The target is a DUF3107 family protein from Solirubrobacterales.

Target sequence: MAQRISIGFQASPPLALRVSDDELGKLREALGREGWHDVEAEDGQVRLNVQHVLWLRVERDEHRVGFGIGS

Starting binder: SITEIIMPRGNYLVMFYKQKEGGKPFYFIQIRKKGSKFFYLFGLNKETKELKVALYKEGEKPKILSEKEKEKVLKKFKKLYEEALKLVKAQ

In silico complex, binder last:
């Protein structure tokens, strides 16, 4: 199933995409580097300059993050 | 459901999570140096305003920081934490 994501830039509206889990994994890795990255989204390919990405938002159903307190 | 936000800033990835469903609301903010095996997780309870910080290392149990350690880490990452918190609140 495609995941819904939004990508924020400084001087333009956020970009909303639907991407596979695999494409999301590649994008997350690319955010740790500089340069251009191609995203194969449901509606087509998008080219991103990673240095201009201010944030990436991912909608998820399954994972929780928290503290393992008292354990 | 959970909204995950990744904010690349220089040599750091700042990641935060927001739970959309009911229950006890928390802001969780993770700060990791790019390529690092460890990261800090900041957990702010929105109701009590209590802040806890934990250190996560690959292959090890997370460590809840003491108040002294927490103050030191928060001082180091103040700008990143505040920026992430503003963005989390704006969601």
């Amino acid at each position: 199933m495609a995941q819904r994501i939004s990508i924020g830039f400084q001087a333009s509206p956020p970009l909303a995409l639907r991407v596979s889990d695999d494409e999301l994994g590649k994008l997350r890795e690319a955010l740790g580097r500089e340069g251009w990255h191609d995203v194969e989204a449901e509606d087509g390919q998008v080219r991103l300059n990673v240095q201009h990405v201010l944030w990436l938002r991912v909608e998820r159903d399954e994972h929780r993050v928290g503290f393992g307190i008292g354990s | 459901s959970i909204t995950e936000i990744i904010m690349p800033r220089g040599n750091y990835l700042v990641m935060f999570y927001k739970q959309k469903e009911g229950g006890k609301p928390f802001y969780f903010i993770q700060i990791r140096k790019k390529g690092s095996k460890f990261f800090y997780l900041f957990g702010l309870n929105k109701e009590t305003k209590e802040l806890k910080v934990a250190l996560y290392k690959e292959g090890e149990k997370p460590k809840i920081l003491s108040e002294k350690e927490k103050e030191k880490v928060l001082k180091k990452f103040k700008k990143l934490y505040e920026e992430a918190l503003k963005l989390v609140k704006a969601q």

All structures and binding effects here are computed, not measured.

Problem: What do I5S in the binder's first strand, L41N in its fourth and V53A in its fifth do together?

Solution: They are expected to reduce affinity. Ile5 lay against target Arg57 and Leu41 against target Phe67, while Val53 had no steady partner. The variant cannot be placed reliably, perhaps because polar side chains replace two hydrophobic contacts.

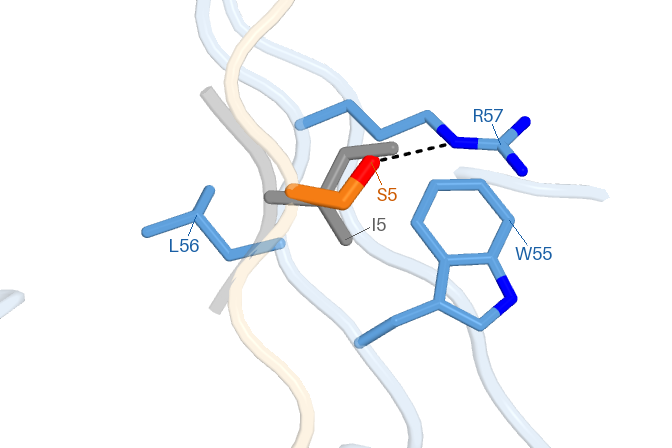
I5S near target Trp55, Leu56 and Arg57, with the old side chain gray, the new one orange and the target blue. Throughout, dashed lines are the polar contacts of just the one model drawn; the text counts only contacts that most of the models share.

Problem: How does P8E, in the first strand, fare?

Solution: It is predicted to be tolerated. Pro8 touched target Val53, whereas Glu8 meets Gly32. Elsewhere, binder Glu4 gains a salt bridge to target Arg64 and binder Lys20 loses one to Glu59. The changes may cancel, and the starting design remains the incumbent.

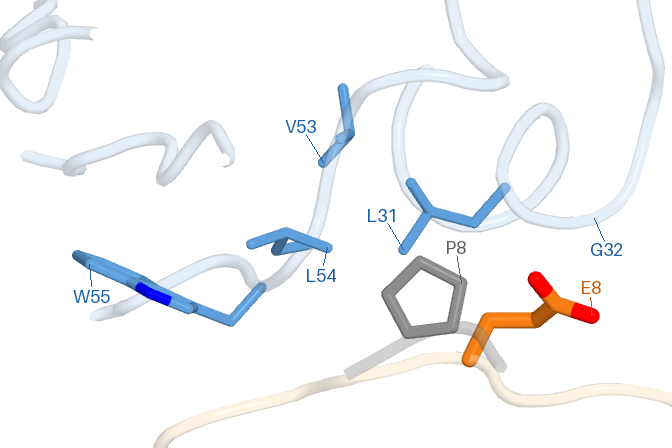
P8E among target Leu31, Gly32 and Val53.

Problem: What follows from L13A and K20P in the second strand?

Solution: Predicted affinity decreases. Leu13 contacted target Leu31 and Lys20 paired with target Glu59, and now no dependable pose emerges. Both contacts vanished harmlessly in the previous step, so a likelier cause may be proline, which lacks the backbone NH used in strand pairing.

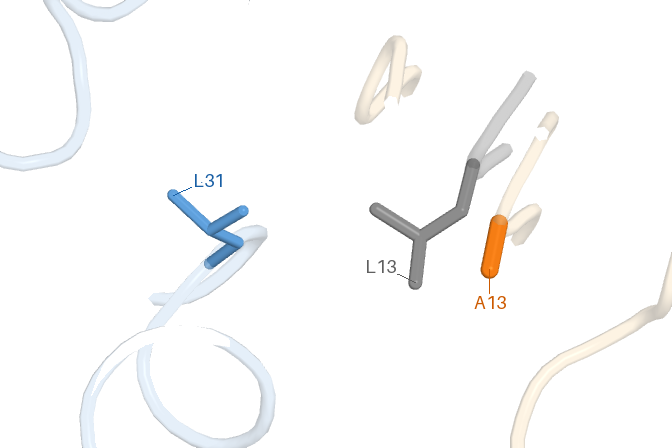
L13A beside target Leu31.

Problem: What about Q30E, in the third strand?

Solution: This edit is expected to enhance affinity greatly, and it becomes part of the incumbent. Gln30 had no steady partner, but the similarly sized, negative Glu30 forms a salt bridge with target Arg64. Binder Gln19 also reaches His63, and Glu21 engages Gly66 and Phe67. The charge pair plausibly helps seat this target loop on the binder's sheet.

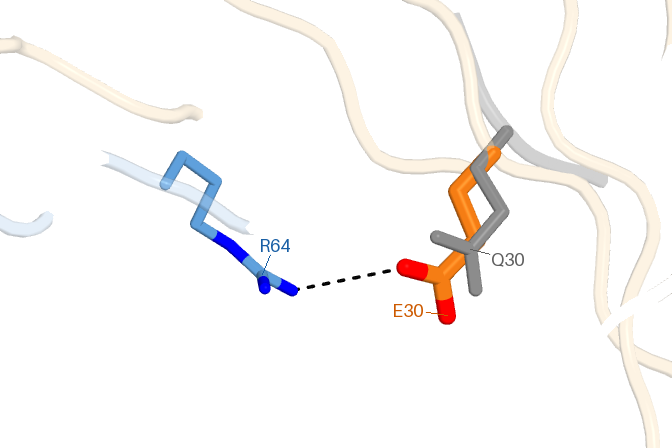
Q30E beside target Arg64.

Problem: What happens with I2Y, at the start of the first strand?

Solution: The variant is predicted to bind more weakly. Tyr2 keeps the backbone hydrogen bond to target Arg60, but trades Ile2's contact with His63 for Arg60 and Glu62. The pose shifts and binder Glu21 loses its hold on Gly66 and Phe67, which may explain the drop.

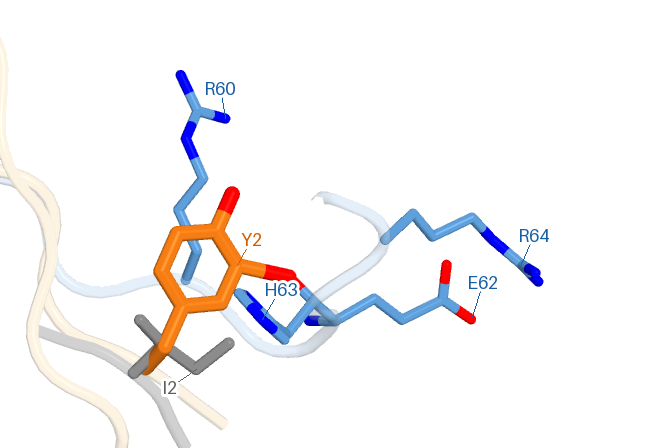
I2Y near target Arg60, Glu62 and His63.

Problem: And if I2Y comes with neighboring T3V and the loop edit P62A?

Solution: The trio is predicted to be advantageous and is carried forward. Tyr2 now lies along target Asp61, Glu62 and His63. Val3 keeps Thr3's contact with Arg57 but gives up its hydrogen bond to Glu59. Binder position 62 has no steady partner before or after. Tyrosine's effect seems to depend on its companions, though their shares are unknown.

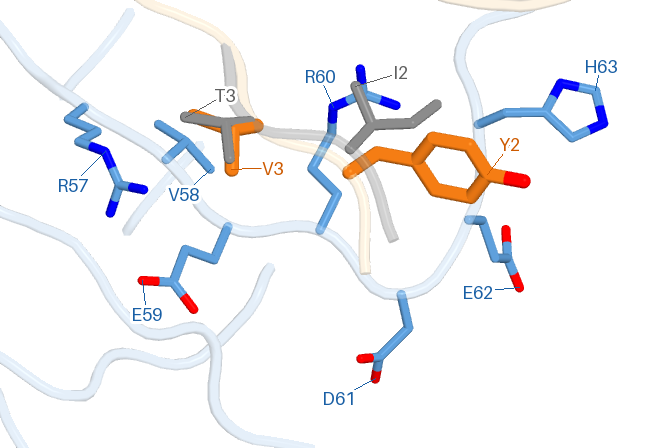
I2Y and T3V along target Arg57 through His63.

Problem: How do E4M in the first strand and L41M and F42V in the fourth play out?

Solution: Predicted affinity falls steeply. Glu4 formed salt bridges with target Arg28, Arg60 and Arg64, which neutral methionine cannot replace. The pose shifts, with Met41 leaving Gly66 and Phe67 for Ile69, and position 42 moving its faint contact from Phe67 to Ile69. The lost charge is a strong suspect.

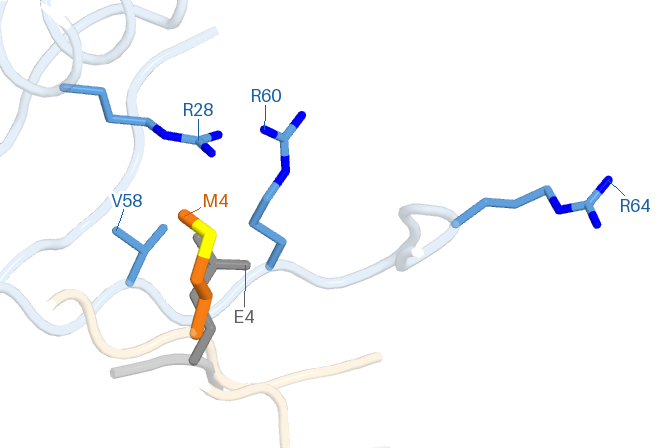
E4M among target Arg28, Val58, Arg60 and Arg64.

Problem: What comes of E21G, G43M and K52T, in the second, fourth and fifth strands?

Solution: They are predicted to be very damaging. Glu21 hydrogen-bonded to the backbone of target Phe67 and Gly68, and Lys52 rested against Phe67. Neither replacement has a steady partner. Met43 reaches Ile69, where Gly43 only grazed Phe67, but this apparently cannot make up for the losses.

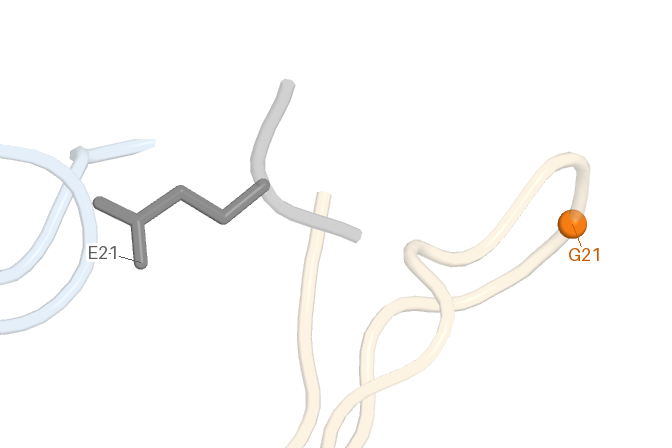
E21G with the old binder laid onto the new pose, and no target residue near enough to draw.

Problem: What is the effect of Y2S with Y17D in the second strand?

Solution: The pair is expected to reduce affinity sharply. Ser2 keeps the backbone bond to target Arg60 but loses the contacts with Asp61, Glu62 and His63. Asp17 still touches Arg64 and even adds a salt bridge, while binder Met15 loses that arginine. An extra charge pair does not appear to offset the removal of two large rings.

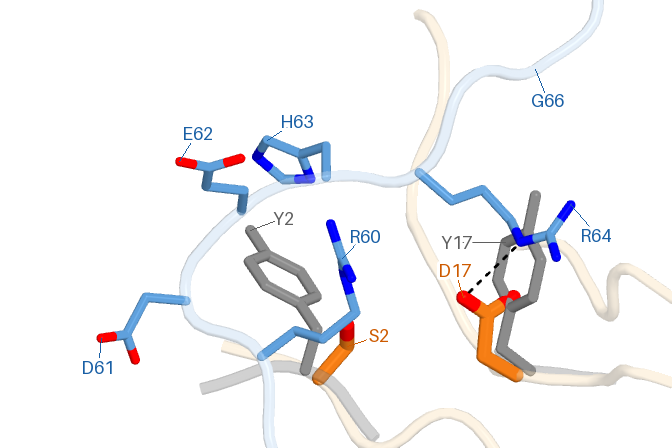
Y2S and Y17D near target Arg60 through Arg64.

Problem: What if Y2I and V3T restore the original residues, alongside the loop edit K34I?

Solution: Predicted affinity is essentially unchanged, so the incumbent stands. Ile2 keeps target His63 but loses Asp61 and Glu62, Thr3 regains its hydrogen bond to Glu59, and Ile34 touches Gly32 as lysine did. Tyr2 and Val3 therefore look replaceable, at least in this combination.

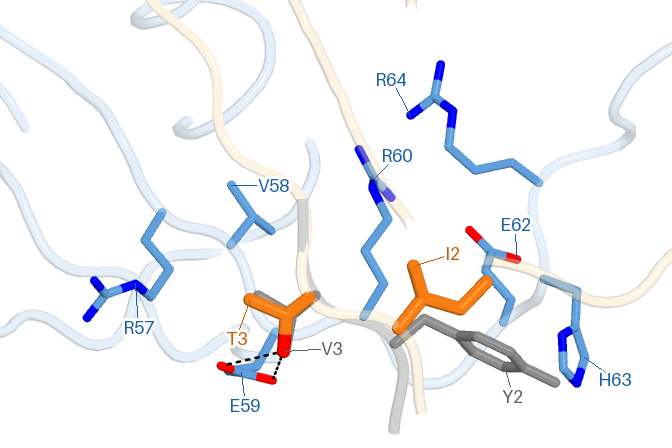
Y2I and V3T along target Arg57 through Arg60 and Glu62 through Arg64.

Problem: How does the second strand take M15K and Y17W?

Solution: This design is predicted to bind more weakly. Met15 and Tyr17 both lay against target Arg64. Trp17 preserves that contact, but Lys15 brings a positive charge close to Arg28 and Arg64, so repulsion is a reasonable explanation.

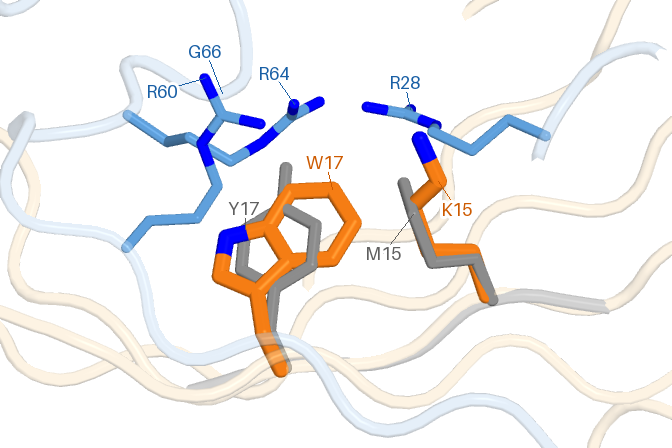
M15K and Y17W near target Arg28, Arg60 and Arg64.

Problem: What do E4D, Y17L and E30A do across the first three strands?

Solution: A large decrease in affinity is predicted. All three original residues met target Arg64, although Glu30 does so only lightly in this incumbent. Shortening one acid, removing another and dropping the ring may undermine that site, but the pose is too uncertain to tell.

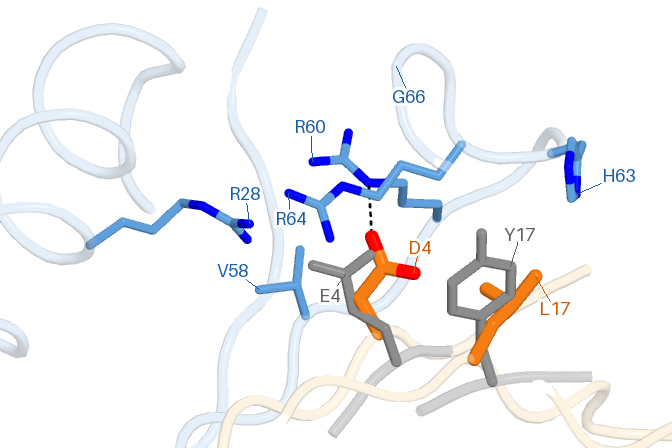
E4D and Y17L near target Arg28, Arg60 and Arg64.

Problem: Does L87E, in the binder's helix, make a difference?

Solution: It is predicted to be tolerated, and the incumbent is unchanged. Leu87 had no steady partner in the incumbent, while Glu87 hydrogen-bonds to target Trp55. However, the pose shifts and binder Glu4 loses its salt bridge to Arg64, possibly cancelling any benefit.

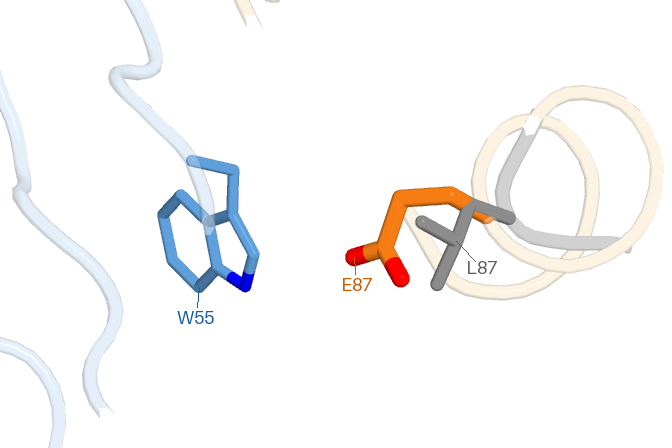
L87E beside target Trp55, with the old binder laid onto the new pose.

Problem: What about F26Y in the third strand with Y56R in the fifth?

Solution: Predicted affinity increases, and both edits are kept. Tyr26 brushes target Phe67, where Phe26 had no steady contact. Arg56 hydrogen-bonds to the Gly66 backbone as Tyr56 did, and binder Ala62 now meets Phe67. A snugger setting for that ring may help, but neither edit is tested alone.

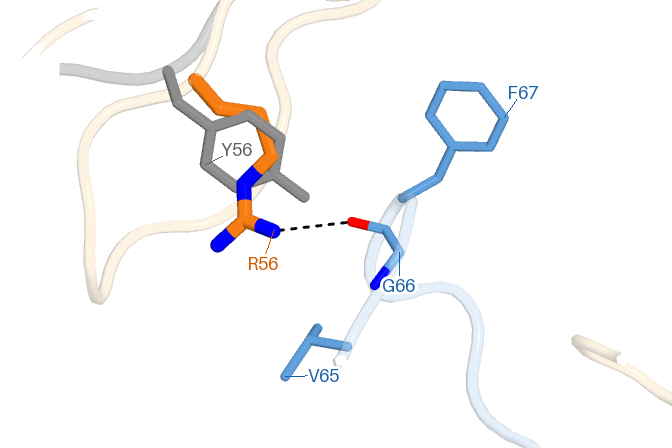
Y56R beside target Val65, Gly66 and Phe67.

Problem: How does M15N fare with the helix edits F77Y and L87E?

Solution: The combination is expected to reduce affinity. Met15 lay against target Arg64, whereas the shorter, polar Asn15 only skims Arg28. Positions 77 and 87 have no steady partners before or after. With L87E tolerated earlier, suspicion falls on position 15, though F77Y could act through the fold.

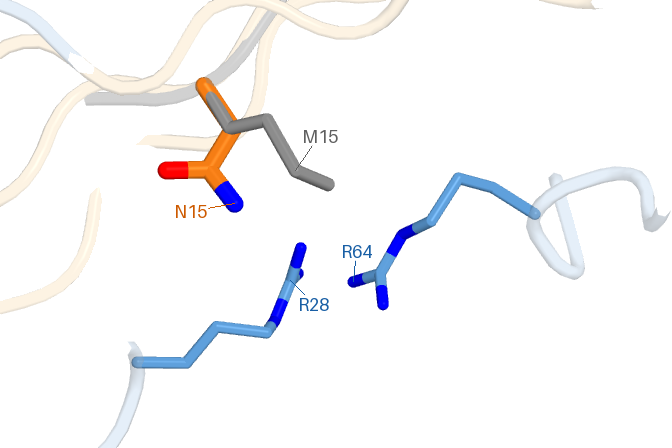
M15N near target Arg28 and Arg64.

Problem: What results from Y2E and I5E in the first strand with Q19R in the second?

Solution: The design is predicted to bind far more weakly. Tyr2 lay along target Arg60 through His63, Ile5 met Arg57, and Gln19 hydrogen-bonded to the Arg64 backbone. No credible pose remains. Glu2 near Asp61 and Glu62, or Arg19 near Arg64, could bring like charges together.

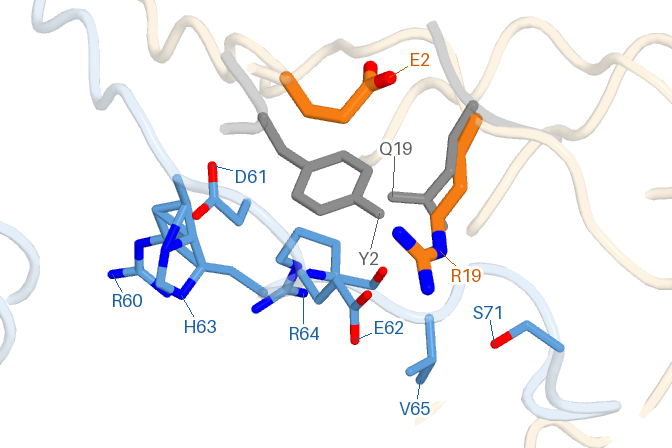
Y2E and Q19R near target Arg60 through Val65.

Problem: What happens when first-strand edits I6Y and M7Y join K34I?

Solution: They are predicted to be advantageous and enter the incumbent. Tyr6 keeps Ile6's contacts with target Arg28 and Leu56, reaches Val58 and hydrogen-bonds to Arg28, which loses its salt bridge to binder Glu4. Tyr7 rests against Trp55, which Met7 hardly reached, and Ile34 adds Arg33 to its Gly32 contact. Broader packing plausibly helps, but no single edit can take the credit.

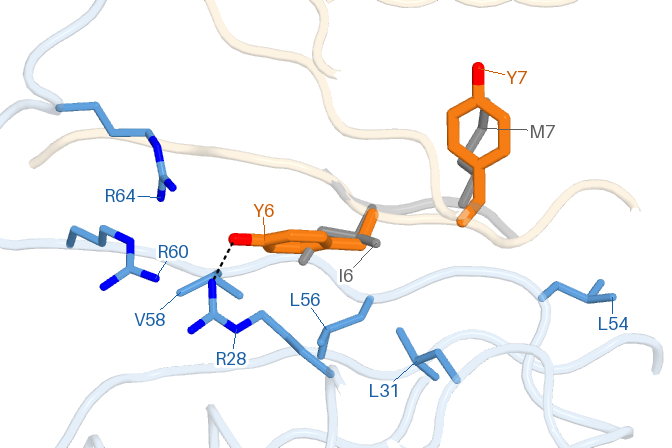
I6Y and M7Y near target Arg28, Leu54, Leu56 and Val58.

That last design is the best overall, with a confidently modelled interface and much higher predicted affinity than the start. It carries I2Y, T3V, I6Y, M7Y, F26Y, Q30E, K34I, Y56R and P62A.

Final binder: SYVEIYYPRGNYLVMFYKQKEGGKPYYFIEIRKIGSKFFYLFGLNKETKELKVALRKEGEKAKILSEKEKEKVLKKFKKLYEEALKLVKAQ

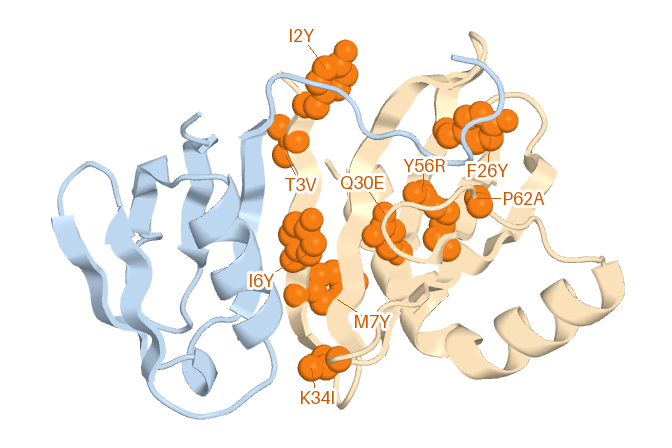
The final complex, with the target pale blue, the binder pale orange and side chains that differ from the start as orange spheres.

The predictions favor a binder whose first strand pairs with the target backbone at Leu56, Val58 and Arg60. Along it, they favor a bulky residue at binder position 2, isoleucine at 5 and, as part of a group of edits, tyrosines at 6 and 7.

Target Arg60 and Arg64 call for negative charge. Glutamate at binder position 30 has the clearest support, with Glu4 alongside and Met15, Tyr17 and Gln19 surrounding Arg64. For target Gly66 through Ile69, the models favor Glu21 hydrogen-bonding to the backbone, while Phe28, Leu41, Lys52, Ala54, Ala62 and Ile64 cradle Phe67.

Although the evidence comes from combined edits, the predictions argue against positive charge near the target's arginines, proline at binder position 20, and small or polar replacements for the side chains that meet Arg57, Arg64 and Phe67.